Student: The target is a phosphopantetheinyl transferase from Cyclobacteriaceae, with this sequence: MKVDLWIAKLDDCLIEDEEILSEEERTRANRFLYPHLKEHYTKRRSILRKMLSRYLEIDPKEIVIKERKLGKPYVSNNGEGIFFNTSHSKEFVLYGFSRESELGVDLEFLNSEIEADLISTHFFSVEEINLIRNSQGREKTEAFFRLWCIKEAYIKLVGKGLTFPLDQVLVKDSMTVPKLEIPLKSSAEKVKEHTCIYSNWIPGFGLGVVVEGKELEIEYRVYS

The starting minibinder is: MIKKLIKKILGKVAPAVKFLAVKILFALLGNDDPDIDSFTPKEKKKYDKLYKEVEKEIEKFKK

Tutor: All structures and binding outcomes discussed here are computed predictions, not measurements.

Student: The first variant is F19->Y/D48->S. Binder F19, in helix 2, lies against target F123, W148, E152, L162 and L166, while D48 makes no lasting contact. Would it outcompete the starting design?

Tutor: Plausibly not; they are predicted to be evenly matched. Y19 hydrogen-bonds to target E152, but binder K23 and D33 lose contacts, which may offset that. The starting design stays.

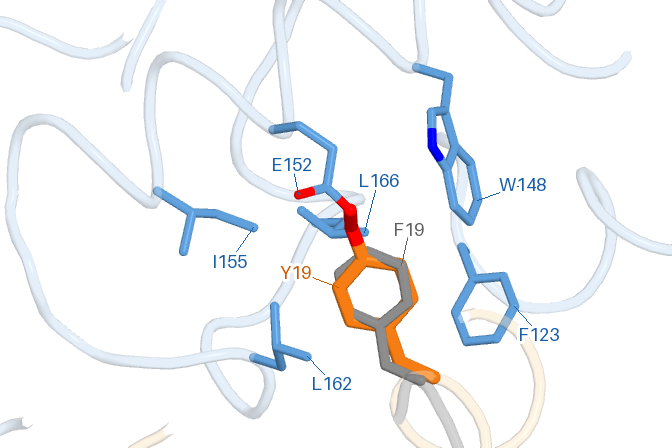
F19->Y, with the old side chain gray, the new one orange, and target residues including F123, W148 and E152 blue. Dashes in these pictures mark polar contacts in a single prediction; only those that persist from model to model count as bonds in the text.

Student: In the binder's loop, D33 touches target L37, forms a salt bridge with R44 and hydrogen-bonds to H88, which also bonds to binder P34's backbone. What does D33->H/P34->N do to the interaction?

Tutor: Nothing notable is predicted, so neither substitution is kept. H33 retains only target L37, and N34 grazes H88. The contacts don't explain why losing those bonds costs so little.

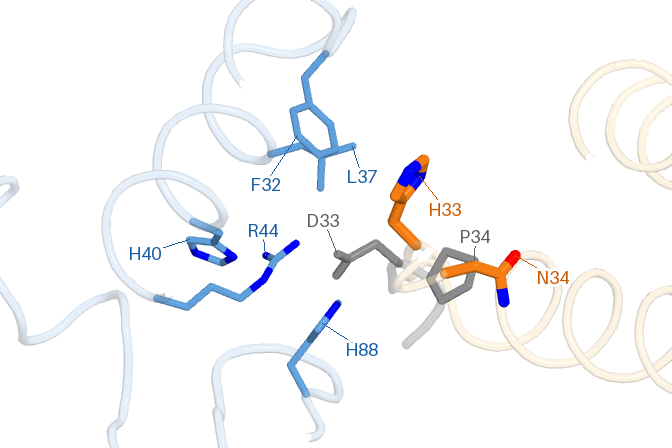
D33->H/P34->N near target L37, R44 and H88.

Student: Binder F26 nestles among target I114, I119, F144 and W148, while loop residue D35 touches H88 and pairs with K156. Where does F26->K/D35->N stand?

Tutor: Behind the starting design in predicted binding. The variant cannot be placed reliably. Burying a charge among hydrophobic residues is a likely cause, though neither substitution is isolated.

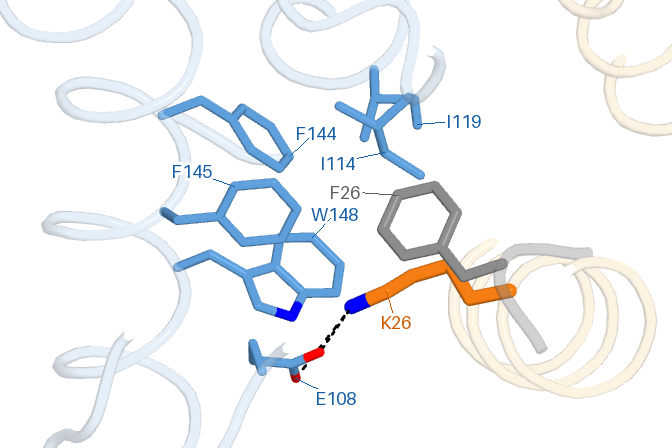
F26->K with target I114, I119, F144 and W148.

Student: F19->L/D33->E changes the binder's ring beside target W148 and its acid beside target R44. True or false: it binds less tightly than the starting design.

Tutor: False; it is predicted to bind more tightly and becomes the best design so far. L19 keeps the hydrophobic contacts but leaves target E152, while E33 keeps the salt bridge and rests against target L37 and H88. Leucine may fit better, or glutamate's extra reach may help.

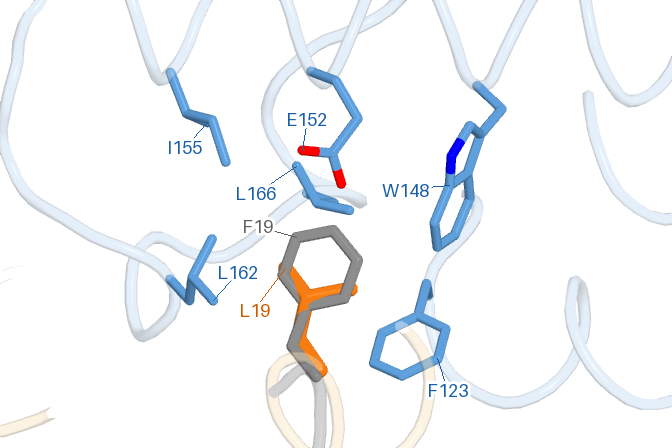
F19->L among target F123, W148, L162 and L166.

Student: Binder L19 now meets target F123, W148, L162 and L166, and loop residue T40 meets L70. Does L19->Y/T40->S bind more tightly or more loosely?

Tutor: More loosely, by prediction. Y19 hydrogen-bonds to target E152 and S40 still reaches L70, but binder K23, E33 and P41 lose contacts. The larger ring or the missing threonine methyl may unsettle the fit.

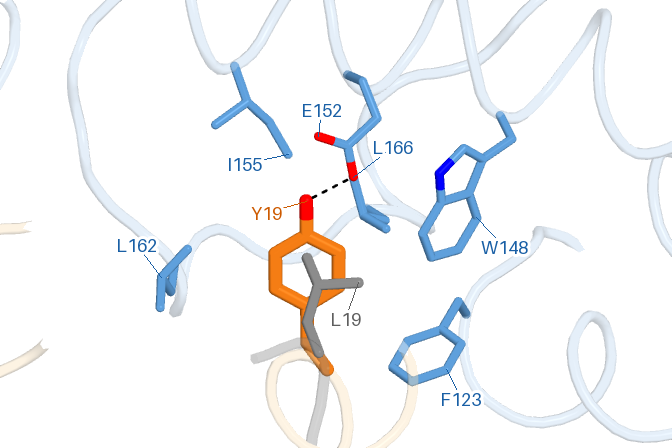
L19->Y beside target F123, W148 and E152.

Student: Binder E33 pairs with target R44 and touches L37 and H88. Would E33->F outcompete the best design so far?

Tutor: No, it is expected to lose. F33 touches only target L37. An acid probably suits this spot beside arginine, although the earlier histidine variant tolerates losing the salt bridge.

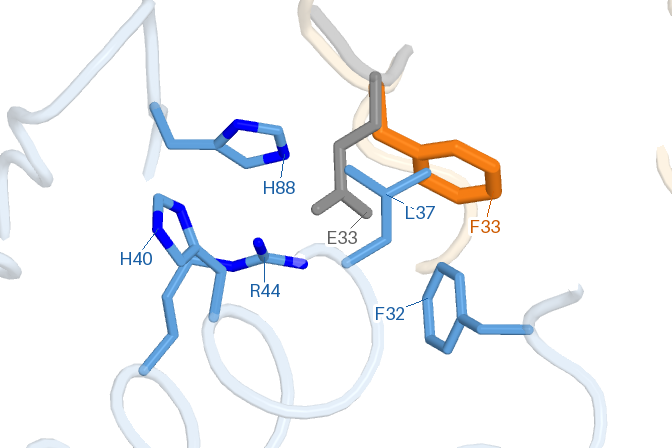
E33->F near target L37, R44 and H88.

Student: Binder I9, in helix 1, has no persistent target contact. Say what I9->A does to the interaction.

Tutor: It loosens the modelled interaction. A9 has no steady partner either, yet contacts shift elsewhere, with binder V22 leaving target I119. Isoleucine may support the binder's own fold.

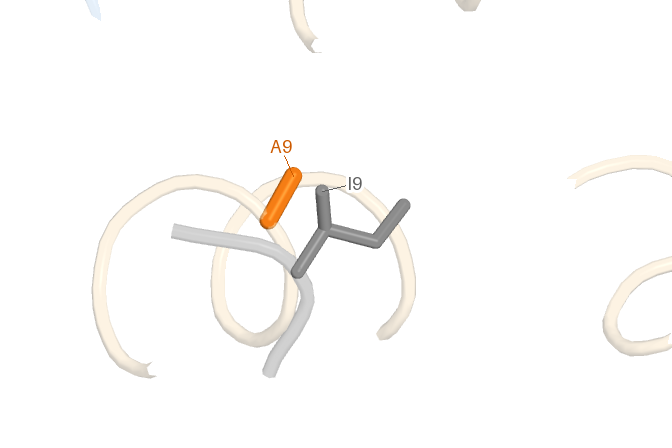
I9->A, with no target residue close enough to draw.

Student: In the same helix, K7 leans on target L118 and L10 on target H122. Where does K7->F/L10->N stand?

Tutor: Behind the best design so far, as computed. N10 hydrogen-bonds to target H122, but F7 finds no stable partner. The new bond may not repay the lost nonpolar packing.

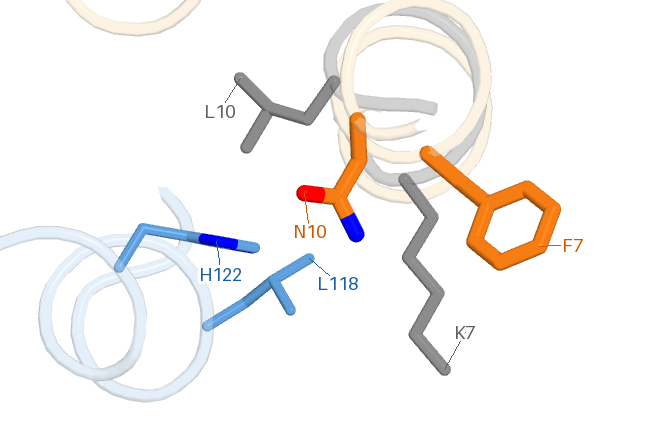
K7->F/L10->N with target L118 and H122.

Student: Binder V22, in helix 2, sits against target I119 and F123. True or false: V22->K binds less tightly.

Tutor: True, and the predicted loss is large. No dependable bound arrangement emerges. A long, charged side chain probably cannot fit this hydrophobic space.

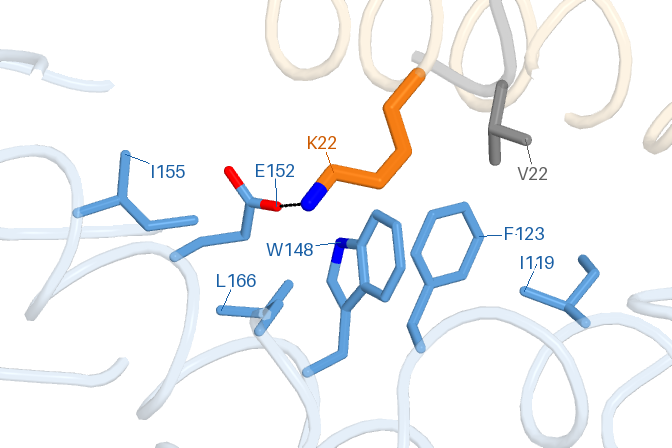
V22->K with target I119, F123 and W148.

Student: Its neighbour K23 forms a salt bridge with target E152 and touches L162. Does K23->L bind more tightly or more loosely?

Tutor: Neither; it is predicted to bind about as well, and K23 stays. Leucine retains the contact with target L162, suggesting that nonpolar packing can make up for the salt bridge.

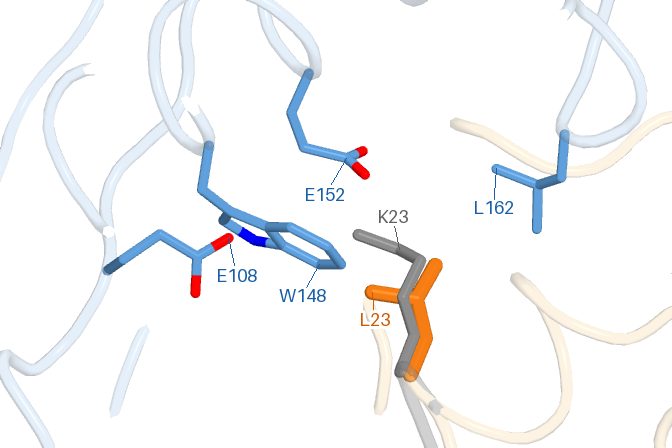
K23->L near target E152 and L162.

Student: Binder G30, at the end of helix 2, hydrogen-bonds through its backbone to target K90. Would G30->L outcompete the best design so far?

Tutor: Yes, by a wide predicted margin, so it is carried forward. L30 lies against target K90 and F109, apparently covering surface that glycine leaves bare. Binder F26, N31 and E33 also gain contacts with target F144, H36 and F32, respectively.

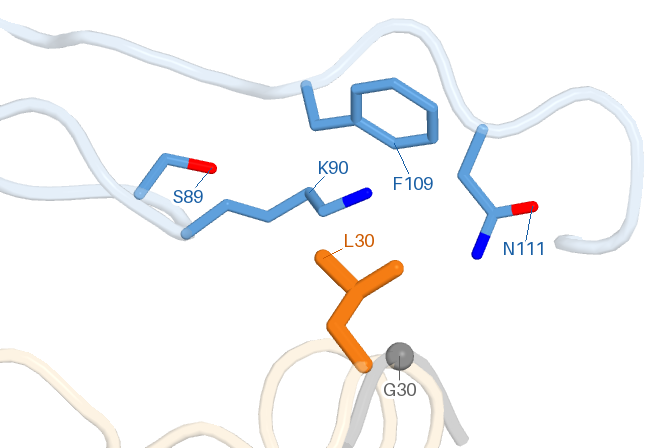
G30->L beside target K90 and F109.

Student: F39, in the binder's loop, touches target L162. What does F39->A do to the interaction?

Tutor: The modelled interaction holds, and F39 stays. Alanine still reaches target L162, so the ring seems dispensable. Nearby, binder D35 gains hydrogen bonds while D37 loses its salt bridge to target R45.

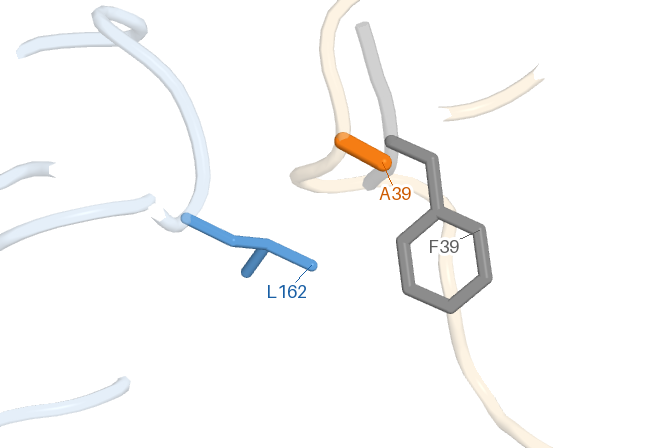
F39->A next to target L162.

Student: Binder K23 contacts target E152 and L162, and loop residue S38 touches target K156. Where does K23->Y/S38->F stand?

Tutor: Far behind the best design so far in the predictions. Y23 hydrogen-bonds to target E152, and F38 meets I155, K156 and L162. However, binder I6, F26 and L30 lose packing contacts, so the added rings may push the binder out of position.

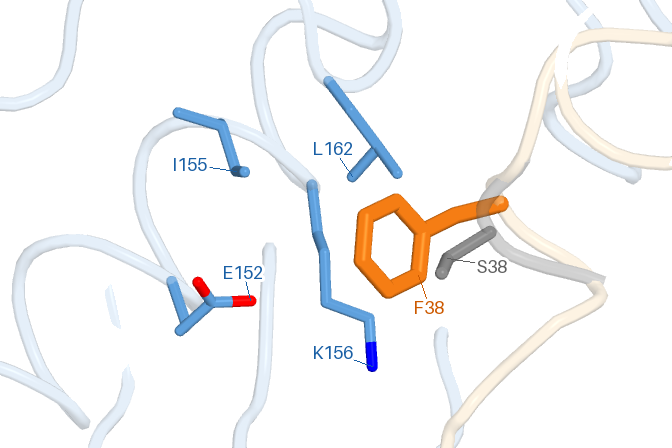
S38->F near target I155, K156 and L162.

Student: A16->K/K23->Y again replaces the partner of target E152, along with a binder loop residue that brushes target T163. True or false: it binds less tightly.

Tutor: True, according to the prediction. K16 still only brushes target T163, while Y23 touches W148 and L162 and hydrogen-bonds to E152. Both variants with Y23 lose, hinting that it is too bulky, though it never appears alone.

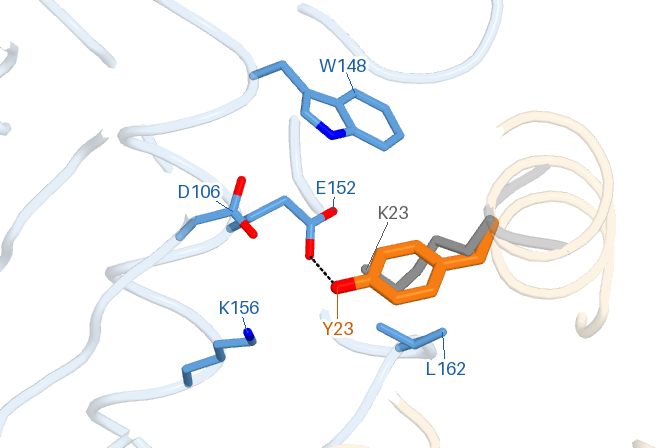
K23->Y among target W148, E152 and L162.

Student: Binder I2, in helix 1, touches target E113, and K18, in helix 2, touches F123. Is I2->V/K18->L tighter or looser?

Tutor: Looser, as modelled. V2 only skims target E115, while L18 meets H122 and F123. Valine's shorter reach or the loss of lysine's charge could be responsible; the contacts don't settle it.

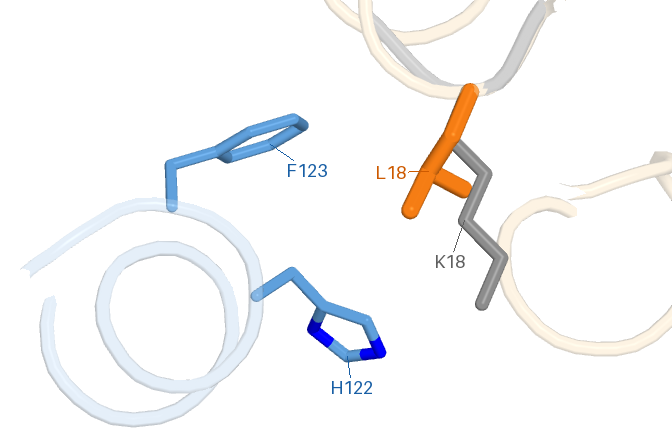
K18->L beside target H122 and F123.

Student: Binder L19 occupies the hydrophobic patch around target W148, and K23 pairs with target E152. Would L19->M/K23->N outcompete the best design so far?

Tutor: No, it is predicted to lose. M19 keeps leucine's partners, but N23 hardly reaches target W148, E152 or L162. Giving up both charge pairing and packing there may be the cost, though methionine could contribute.

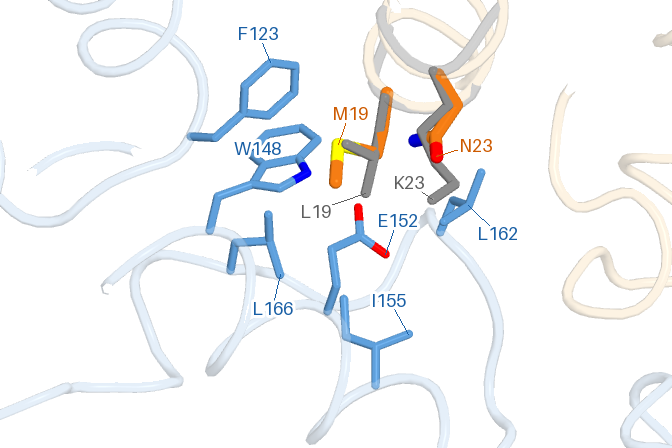
L19->M/K23->N with target F123, W148, E152 and L162.

Student: Binder L10 touches target H122, while D35 touches H88 and forms a salt bridge with K156. Say what L10->F/D35->N does to the interaction.

Tutor: Predicted binding stays about level, so neither substitution is kept. F10 adds contact with target F123, and N35 trades the salt bridge for hydrogen bonds to target H88. This tolerance points to K26 as the likelier problem in F26->K/D35->N.

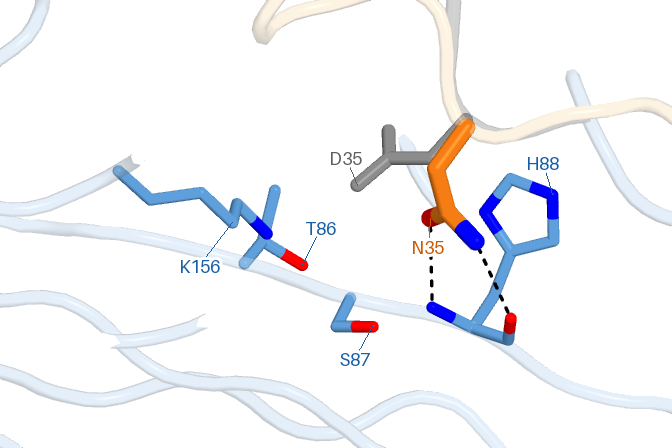
D35->N near target H88 and K156.

Student: Which design is best overall?

Tutor: The one carrying F19->L/G30->L/D33->E, predicted to bind far better than the start, with a confidently modelled interface. Its sequence is: MIKKLIKKILGKVAPAVKLLAVKILFALLLNDEPDIDSFTPKEKKKYDKLYKEVEKEIEKFKK

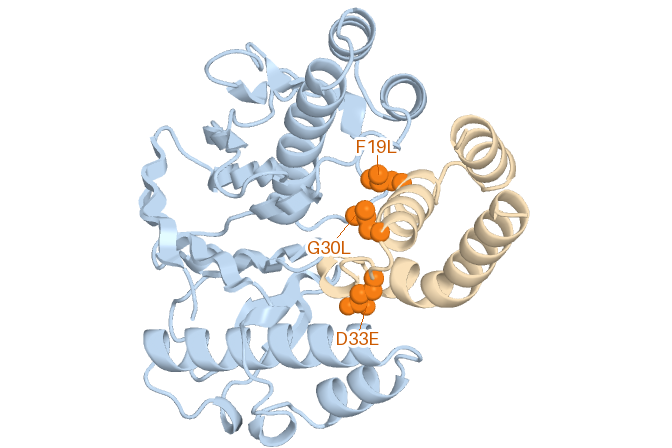
The final complex, with the target pale blue, the binder pale orange, and binder L19, L30 and E33 as orange spheres.

Student: What does this target want from a binder?

Tutor: The predictions favor a hydrophobic face on helix 2, with binder L19, V22 and F26 covering the target patch around I119, F123, W148 and L162. Leucine at binder position 30, against target K90 and F109, gives the clearest gain from a single substitution.

They also favor glutamate at binder position 33, facing target R44, although its gain comes together with L19. Position 23 accepts lysine or leucine, both reaching target L162. Position 35 appears to accept aspartate or asparagine beside target H88, and position 39 needs no ring. In helix 1, they favor keeping I9 and a hydrophobic residue at position 10.

They argue against lysine at binder position 22 and probably 26, and against phenylalanine at 33. Less certainly, they disfavor tyrosine or asparagine at 23 and a bulky ring at 38, where new local contacts may come at the expense of packing elsewhere.